# Fitting a minibinder to a Streptomyces STAS domain

The surface covered by this binder, on a STAS domain-containing protein from Streptomyces, was a patch of helices and neighbouring loops where hydrophobic side chains mingled with polar and charged ones. All structures and outcomes described here came from computation, and none was measured in an experiment.

The target sequence: MPPSRFSVRHQDRGTRVAITVVGDIDLTTAPLVRGALARCLPARTVDVDLTGVGFCDVSALNVFVAAAEAIGRTGAVLRLHRPPDSLVRVVRITGCALHLSSPRPAGEGRGEALPSPLAG

The starting minibinder, 72 residues long: MVEIERFRAPPGYDFTAYRRLSDGRLYLAQYSRHARRWHLYEVPAPGLLEIVFTADSEAEVEREALRRLRAQ

Computed backbone of the complex, before any changes:
């Protein structure tokens, strides 16, 4: 079978746009997300539903931060709904200012405990 | 002496972060399913992740991250 389907849906709701992403966000699909977000300009509040996102390349952060800044310059807001735990963690570790809403529960017992700091 | 924190994401979201404690300089390592290779990202600013090294194994990427963090 081919790999998991990837889709980005755009629903214009007047002063708001709903974007639904399903599938993995990686180096080949991130440009599709970027394009969908660029089409939301100017001056519309954008709600991105990430419930259907599994794997998320850490570089996907570049796409969301750039979009949040562009949308913010128009006085509107980008909101990411139901982000996967990996996106939440990379936002925290990098210190990005992104609006995250209703994050999906972390996978319990799936992660390794992180080791103590490495000395040089 | 350089103190470096290592953080590993849960399986299925495989990335590892390497942060130097003295100034917060950060590298992220992640396996790319598309490229079938490990990428090392530097993070010069929030939301600006750039691939700076690619290797066939996690160990190689980890060694490079540590080399870069210790070279400062």

At the outset, the binder's strands and loops lay across the target's Phe55–Asp57 loop and its helical stretches around Val58 and Ile93. Each mutant was made from the best design so far and compared with it, and every mutation was in the binder.

## 1. Position 49

Aspartate in place of Leu49 brought a large predicted loss. This loop leucine had rested against the target's Val58, its backbone hydrogen-bonded to the target's Asn62. The mutant could not be placed reliably, perhaps because a carboxylate is costly to bury against a hydrophobic surface.

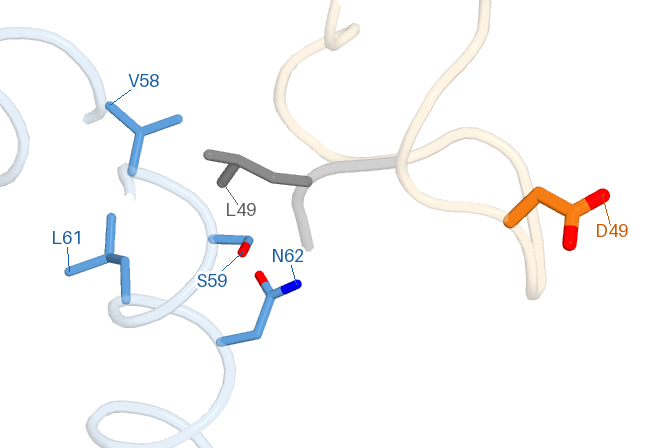
Aspartate (orange) in place of Leu49 (gray), overlaid on the earlier pose, with target Val58, Ser59, Leu61 and Asn62 in blue. Here and below, any dashes link polar atoms that lie close in one sampled model; the description keeps to bonds found in a majority of the models.

## 2. Positions 3 and 47

With serine in place of Glu3 and aspartate in place of Gly47, the design underperformed in silico. Both loop residues had only grazed the target, Glu3 near its tail and Gly47 near its Leu61, Val65 and Cys96. Neither replacement kept a steady contact, and their effects could not be separated.

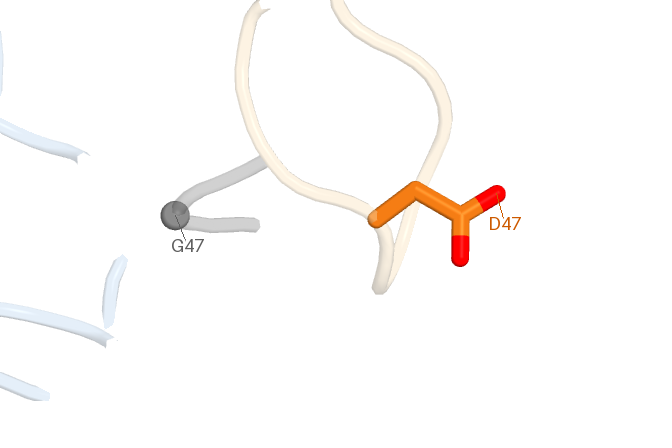
Aspartate in place of Gly47, with the old binder overlaid on the new pose.

## 3. Position 43

Proline in place of Val43 weakened the modelled interaction. This loop position lost only a faint touch on target Thr94, but binder Tyr41 also lost its hydrogen bond to target Asp57, and binder Pro46 left target Cys96. Proline's constrained backbone may have disturbed its neighbours.

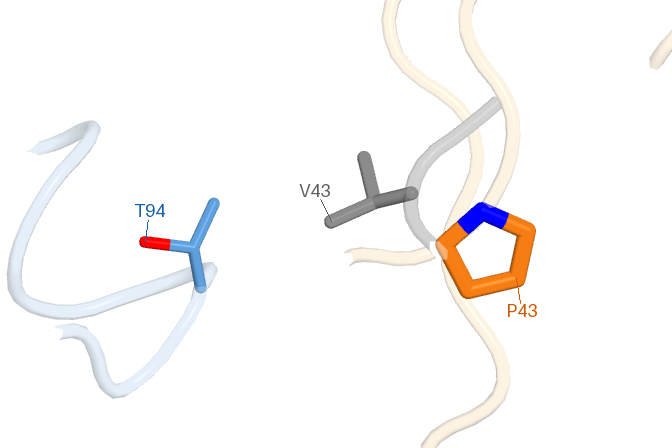
Proline in place of Val43, beside target Thr94.

## 4. Positions 21 and 30

Tyrosine in place of Leu21, with arginine in place of Gln30, came out far behind in the prediction. Leu21 had made no lasting contact, whereas Gln30, on the third strand, had nestled against target Phe55, Asp57 and Val58 and hydrogen-bonded to that valine's backbone. Arginine was thus the likelier cause, though no dependable pose emerged to check.

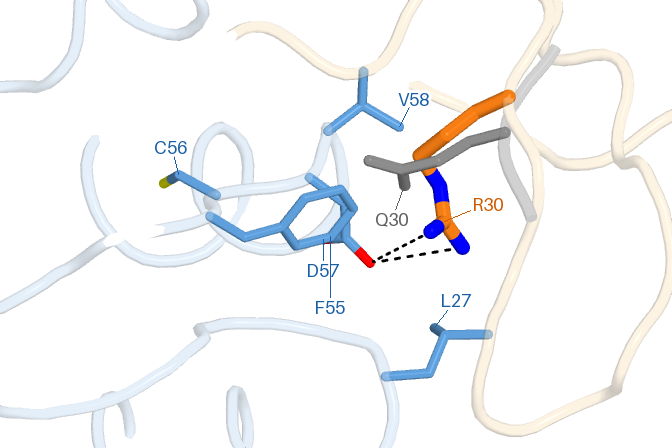
Arginine in place of Gln30, with target Phe55, Asp57 and Val58.

## 5. Position 26

Valine in place of Leu26 gave a predicted loss. From the third strand, leucine had reached target Ile93 and Thr94, while valine reached only Ile93. Binder Arg19 also lost its hydrogen bond to that isoleucine's backbone. Valine, though hydrophobic, was apparently too short.

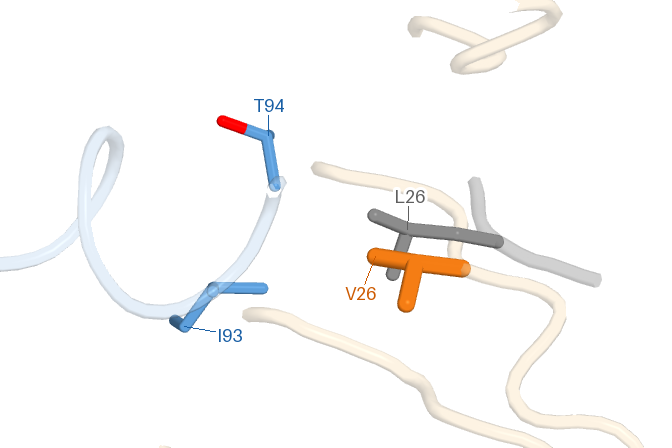
Valine in place of Leu26, with target Ile93 and Thr94.

## 6. Position 8

Glutamine in place of Arg8 left the prediction essentially unchanged. This loop arginine had merely brushed target Leu114, and glutamine found no stable partner, suggesting that the charge contributed little. The mutation was not kept.

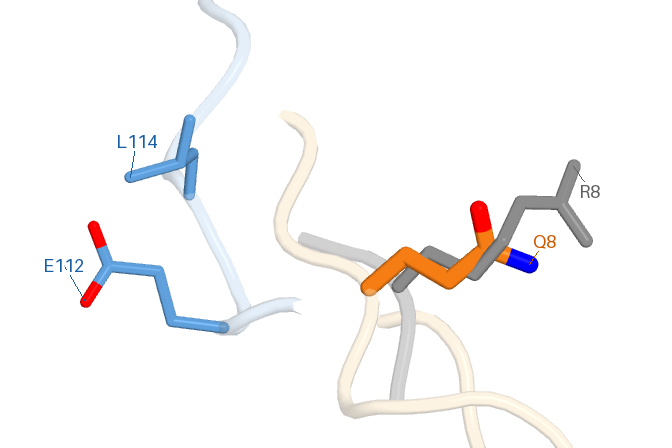
Glutamine in place of Arg8, with target Glu112 and Leu114.

## 7. Positions 39 and 47

Methionine in place of His39 and arginine in place of Gly47 made the modelled interaction much weaker. His39, on the fourth strand, had skimmed target Leu27, and Gly47 had lain near target Asn62 and Val65. No trustworthy pose remained. Arginine may have crowded the glycine's site, but it was not tested alone.

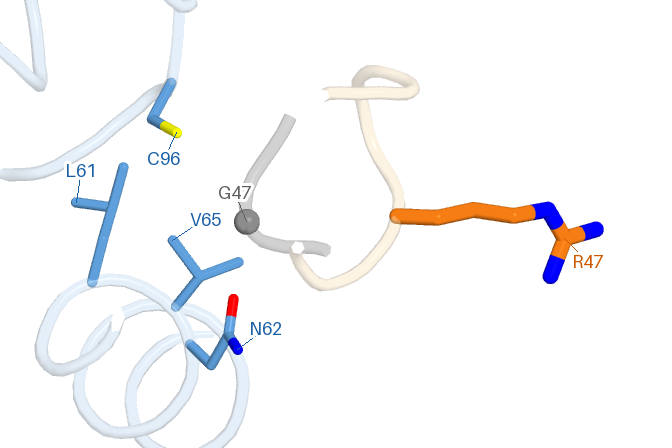
Arginine in place of Gly47, overlaid on the earlier pose, with target Leu61, Asn62, Val65 and Cys96.

## 8. Positions 11 and 48

Asparagine in place of both Pro11 and Leu48 produced a predicted gain, and this mutant replaced the start as the best design so far. Pro11 had leaned on target Arg110 and Gly111, while Asn11 only grazed Arg110. Position 48 stayed lightly in touch with target Asn62. The pose shifted and binder Tyr13 met target Phe55, but the mutated loop residues' own contacts did not explain the gain.

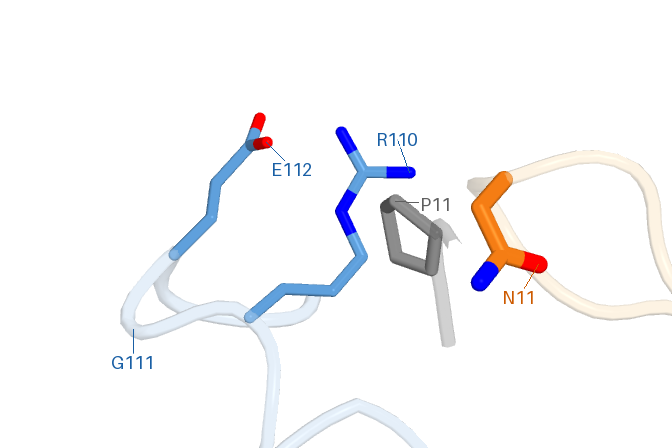
Asparagine in place of Pro11, with target Arg110, Gly111 and Glu112.

## 9. Positions 28 and 41

Isoleucine in place of Leu28, with valine in place of Tyr41, underperformed badly in silico. Position 28 touched the target lightly either way. Tyr41, on the fourth strand, had hydrogen-bonded to target Asp57 and covered target Val58 and Ser59, of which valine retained only Val58. Losing tyrosine's reach and hydroxyl was a plausible cause, though not an isolated one.

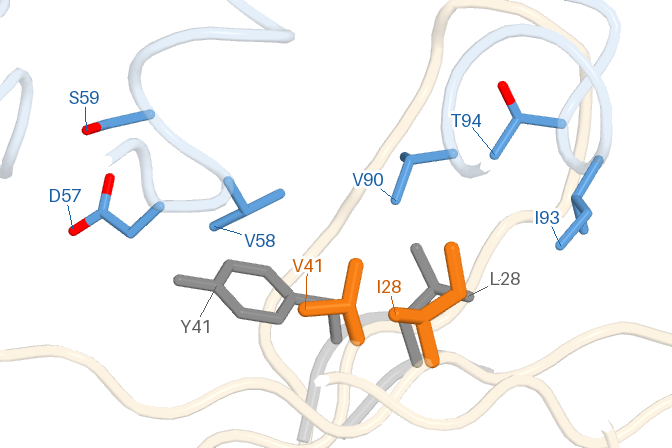
Valine in place of Tyr41 and isoleucine in place of Leu28, with target Asp57, Val58, Val90 and Thr94.

## 10. Position 13

With arginine in place of Tyr13, the prediction came out about level, so tyrosine stayed. Both loop residues lay against target Phe55, suggesting that arginine's long chain and flat tip could stand in for the ring.

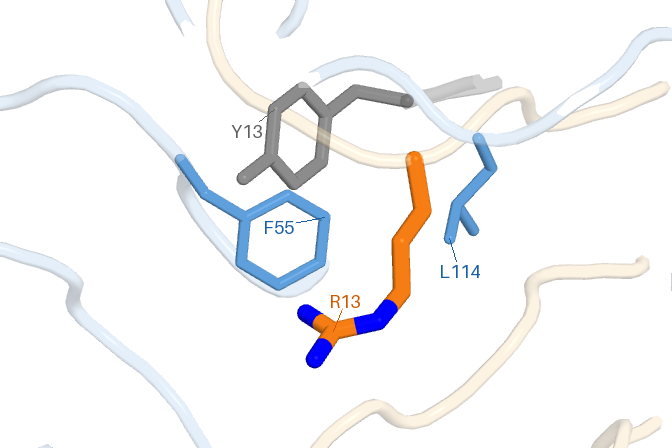
Arginine in place of Tyr13, with target Phe55 and Leu114.

## 11. Position 30

Lysine in place of Gln30 caused a large predicted loss. It formed a salt bridge with target Asp57 but gave up the hydrogen bond to the backbone of target Val58 and the contact with target Phe55. Pairing charges apparently could not replace the fit of glutamine's neutral amide.

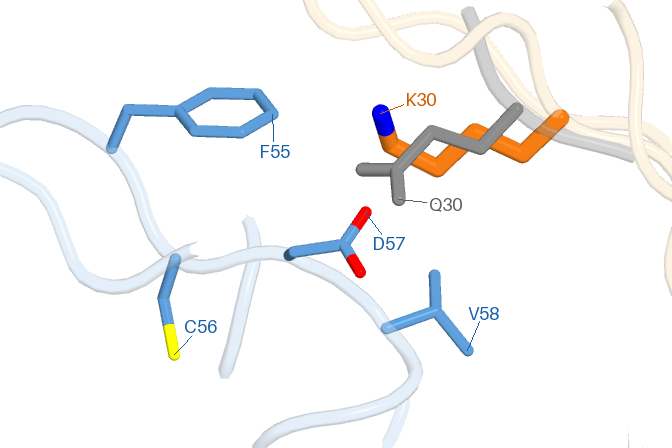
Lysine in place of Gln30, with target Phe55, Cys56, Asp57 and Val58.

## 12. Position 8

Proline in place of Arg8 strengthened the modelled interaction and was carried forward. Arginine had held no steady contact, but now the backbones of binder Phe7 and Pro8 hydrogen-bonded to target Arg89. Since glutamine had changed little here, proline's shaping of the loop probably mattered more than removing the charge.

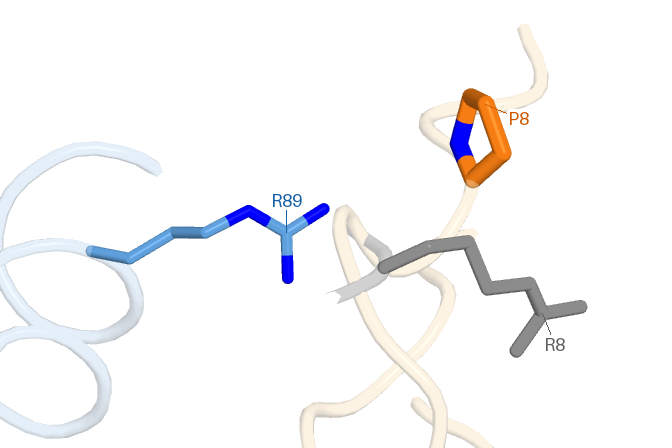
Proline in place of Arg8 near target Arg89, with the old binder overlaid on the new pose.

## 13. Positions 15 and 30

Leucine in place of Phe15 and methionine in place of Gln30 fell far behind in the prediction. In the loop, leucine kept target Arg89 and Val90 but lost the ring's reach to target Val58 and Ile93. Methionine, lacking an amide, dropped the hydrogen bond to the target's backbone. Either change could have been responsible.

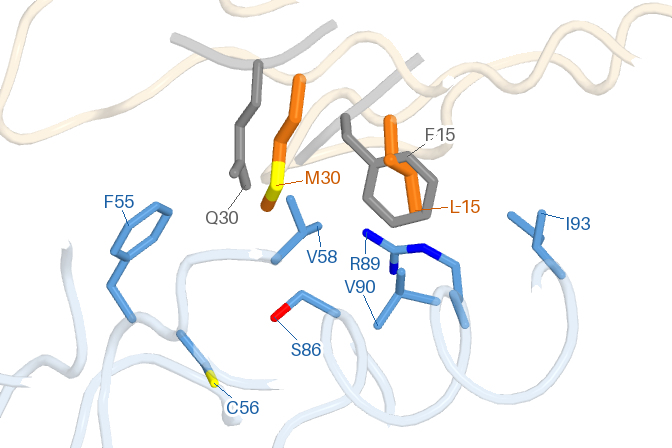
Leucine in place of Phe15 and methionine in place of Gln30, with target Phe55, Val58, Arg89 and Ile93.

## 14. Positions 10 and 34

Glutamate in place of Pro10, with serine in place of His34, outperformed the best design so far in silico, and both loop mutations were kept. Position 34 moved from target Thr28 to target Asp26. Position 10 left target Arg89 and sat near target Asp85, normally an unfavorable meeting of like charges. Meanwhile binder Asp14 settled against target Arg89 and binder Phe15 gained target Ser86, which may have compensated.

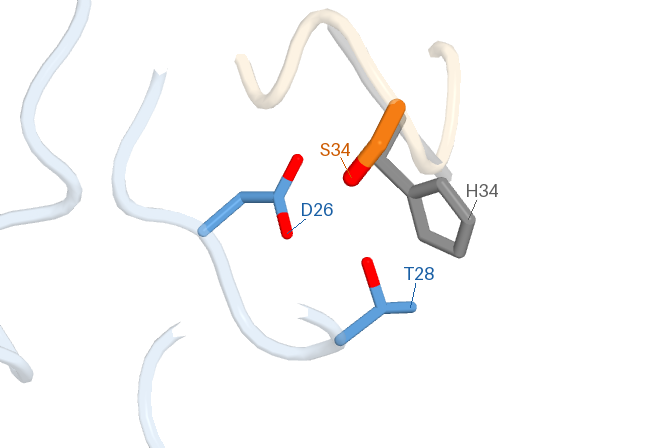
Serine in place of His34, with target Asp26 and Thr28.

## 15. Position 14

Serine in place of Asp14 left the modelled interaction far weaker. The loop aspartate had formed a salt bridge with target Arg89, whereas short, neutral serine made no lasting contact. With other contacts unchanged, the missing charge pair was the likely reason.

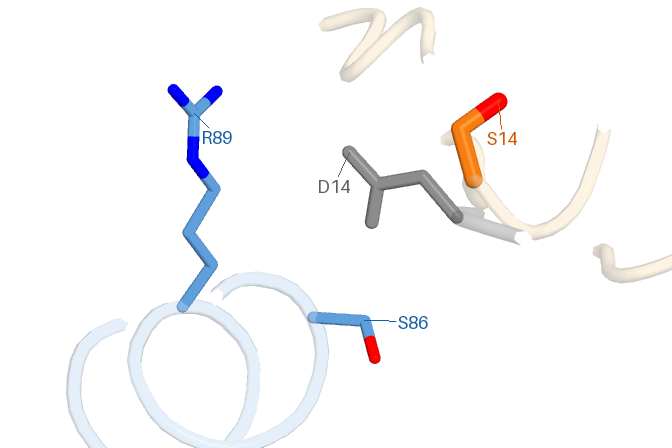
Serine in place of Asp14, with target Ser86 and Arg89.

## 16. Positions 15 and 43

Leucine in place of Phe15, this time with tyrosine in place of Val43, brought a large predicted loss. Tyrosine pressed against target Thr94, but the pose shifted and leucine missed target Ser86 and Ile93. This again hinted that the broad aromatic ring mattered, although leucine was never tried alone.

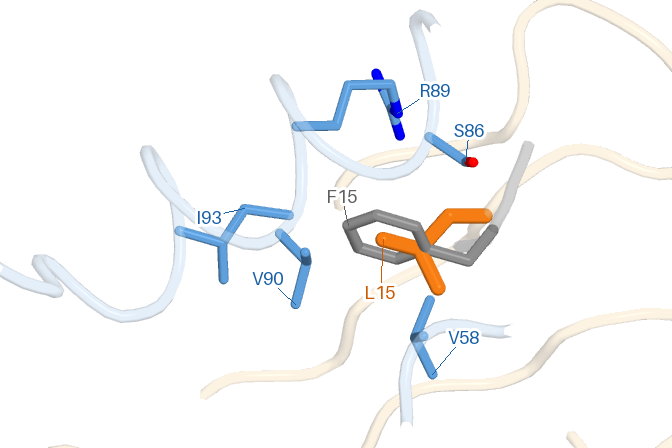
Leucine in place of Phe15 near target Val58, Ser86, Arg89 and Ile93, with the old binder overlaid on the new pose.

## 17. Position 14

With histidine in place of Asp14, the design came out far behind in the prediction. Histidine hydrogen-bonded to target Asp85 and touched target Ser86, but the salt bridge to target Arg89 was gone. As with serine, losing the negative charge seemed decisive.

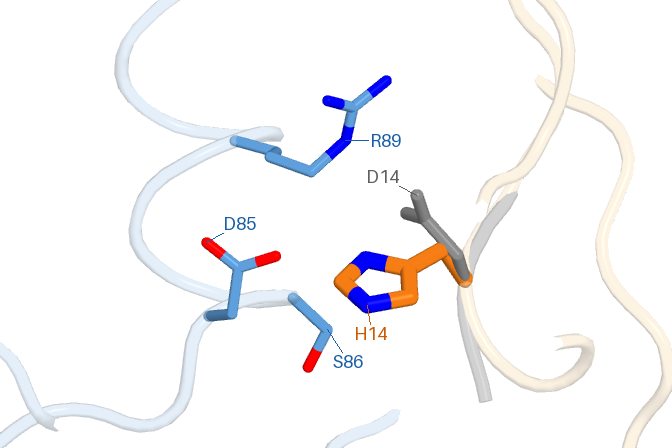
Histidine in place of Asp14 near target Asp85, Ser86 and Arg89, with the old binder overlaid on the new pose.

## 18. Positions 41 and 49

Glutamine in place of Tyr41 and proline in place of Leu49 underperformed by a wide margin in silico. Both still touched target Val58, but both lost target Ser59, and glutamine did not reproduce tyrosine's hydrogen bond to target Asp57. The pose shifted, and binder Asn48 lost its backbone hydrogen bond to target Asn62. Neither mutation could be singled out.

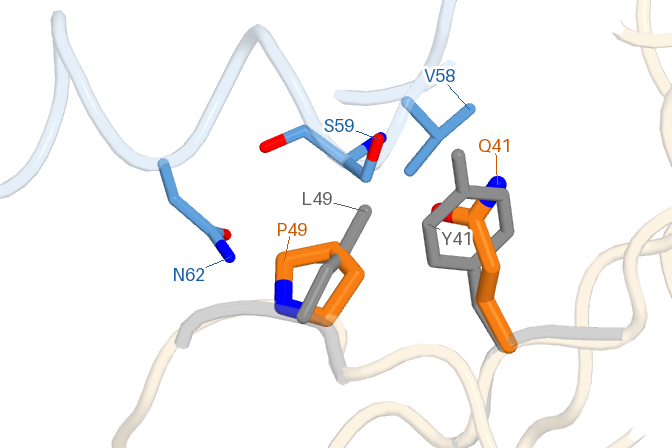
Proline in place of Leu49 and glutamine in place of Tyr41 near target Val58, Ser59 and Asn62, with the old binder overlaid on the new pose.

## 19. Positions 14 and 30

Isoleucine in place of Asp14, with tryptophan in place of Gln30, greatly weakened the modelled interaction. Isoleucine could not pair with target Arg89. In a shifted pose, bulky tryptophan hydrogen-bonded to target Asp57 but lost glutamine's bonds to the backbone of target Cys56 and Val58. Both changes plausibly contributed.

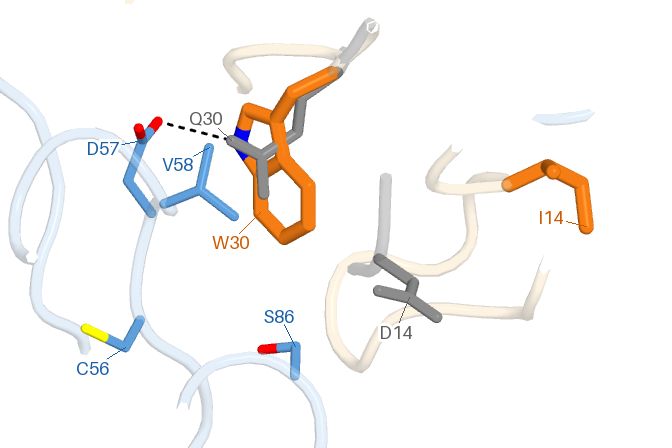
Tryptophan in place of Gln30 and isoleucine in place of Asp14 near target Cys56, Asp57, Val58 and Ser86, with the old binder overlaid on the new pose.

## What this target wants from a binder

Mutant 14 was the best design overall, far ahead of the start in the prediction and with a confidently modelled interface. It carried proline in place of Arg8, glutamate in place of Pro10, asparagine in place of Pro11 and Leu48, and serine in place of His34.

Its sequence: MVEIERFPAENGYDFTAYRRLSDGRLYLAQYSRSARRWHLYEVPAPGNLEIVFTADSEAEVEREALRRLRAQ

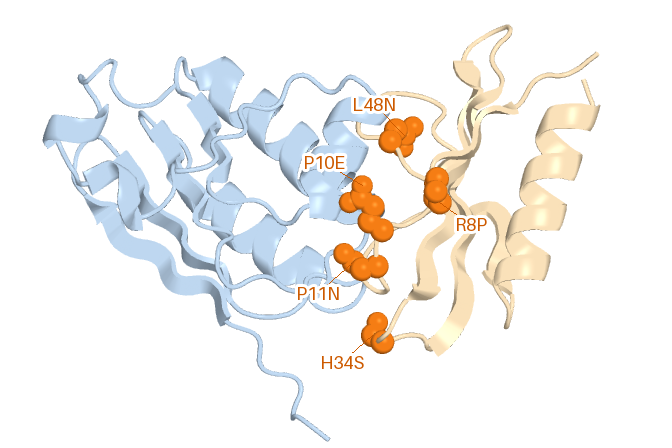
The final complex, with the target pale blue, the binder pale orange and side chains that differ from the start as orange spheres.

The predictions favored a hydrophobic centre, with binder Phe15 spanning target Val58, Val90 and Ile93, binder Leu26 reaching target Ile93, and binder Leu28 and Leu49 against target Val58. Around it they favored specific polar partners on the binder: an acid at position 14 for target Arg89, glutamine at 30 for the backbone of target Cys56 and Val58, and tyrosine at 41 for target Asp57. The evidence for binder Phe15, Leu28 and Tyr41 was less direct, since they were only mutated in pairs.

The predictions argued against aspartate at binder position 49, a shorter side chain at 26, proline at 43, and trading Asp14 or Gln30 for new contacts. Charged residues at 47 were suspect too, though never tested alone. Every predicted gain came from loop mutations that left the central side chains in place.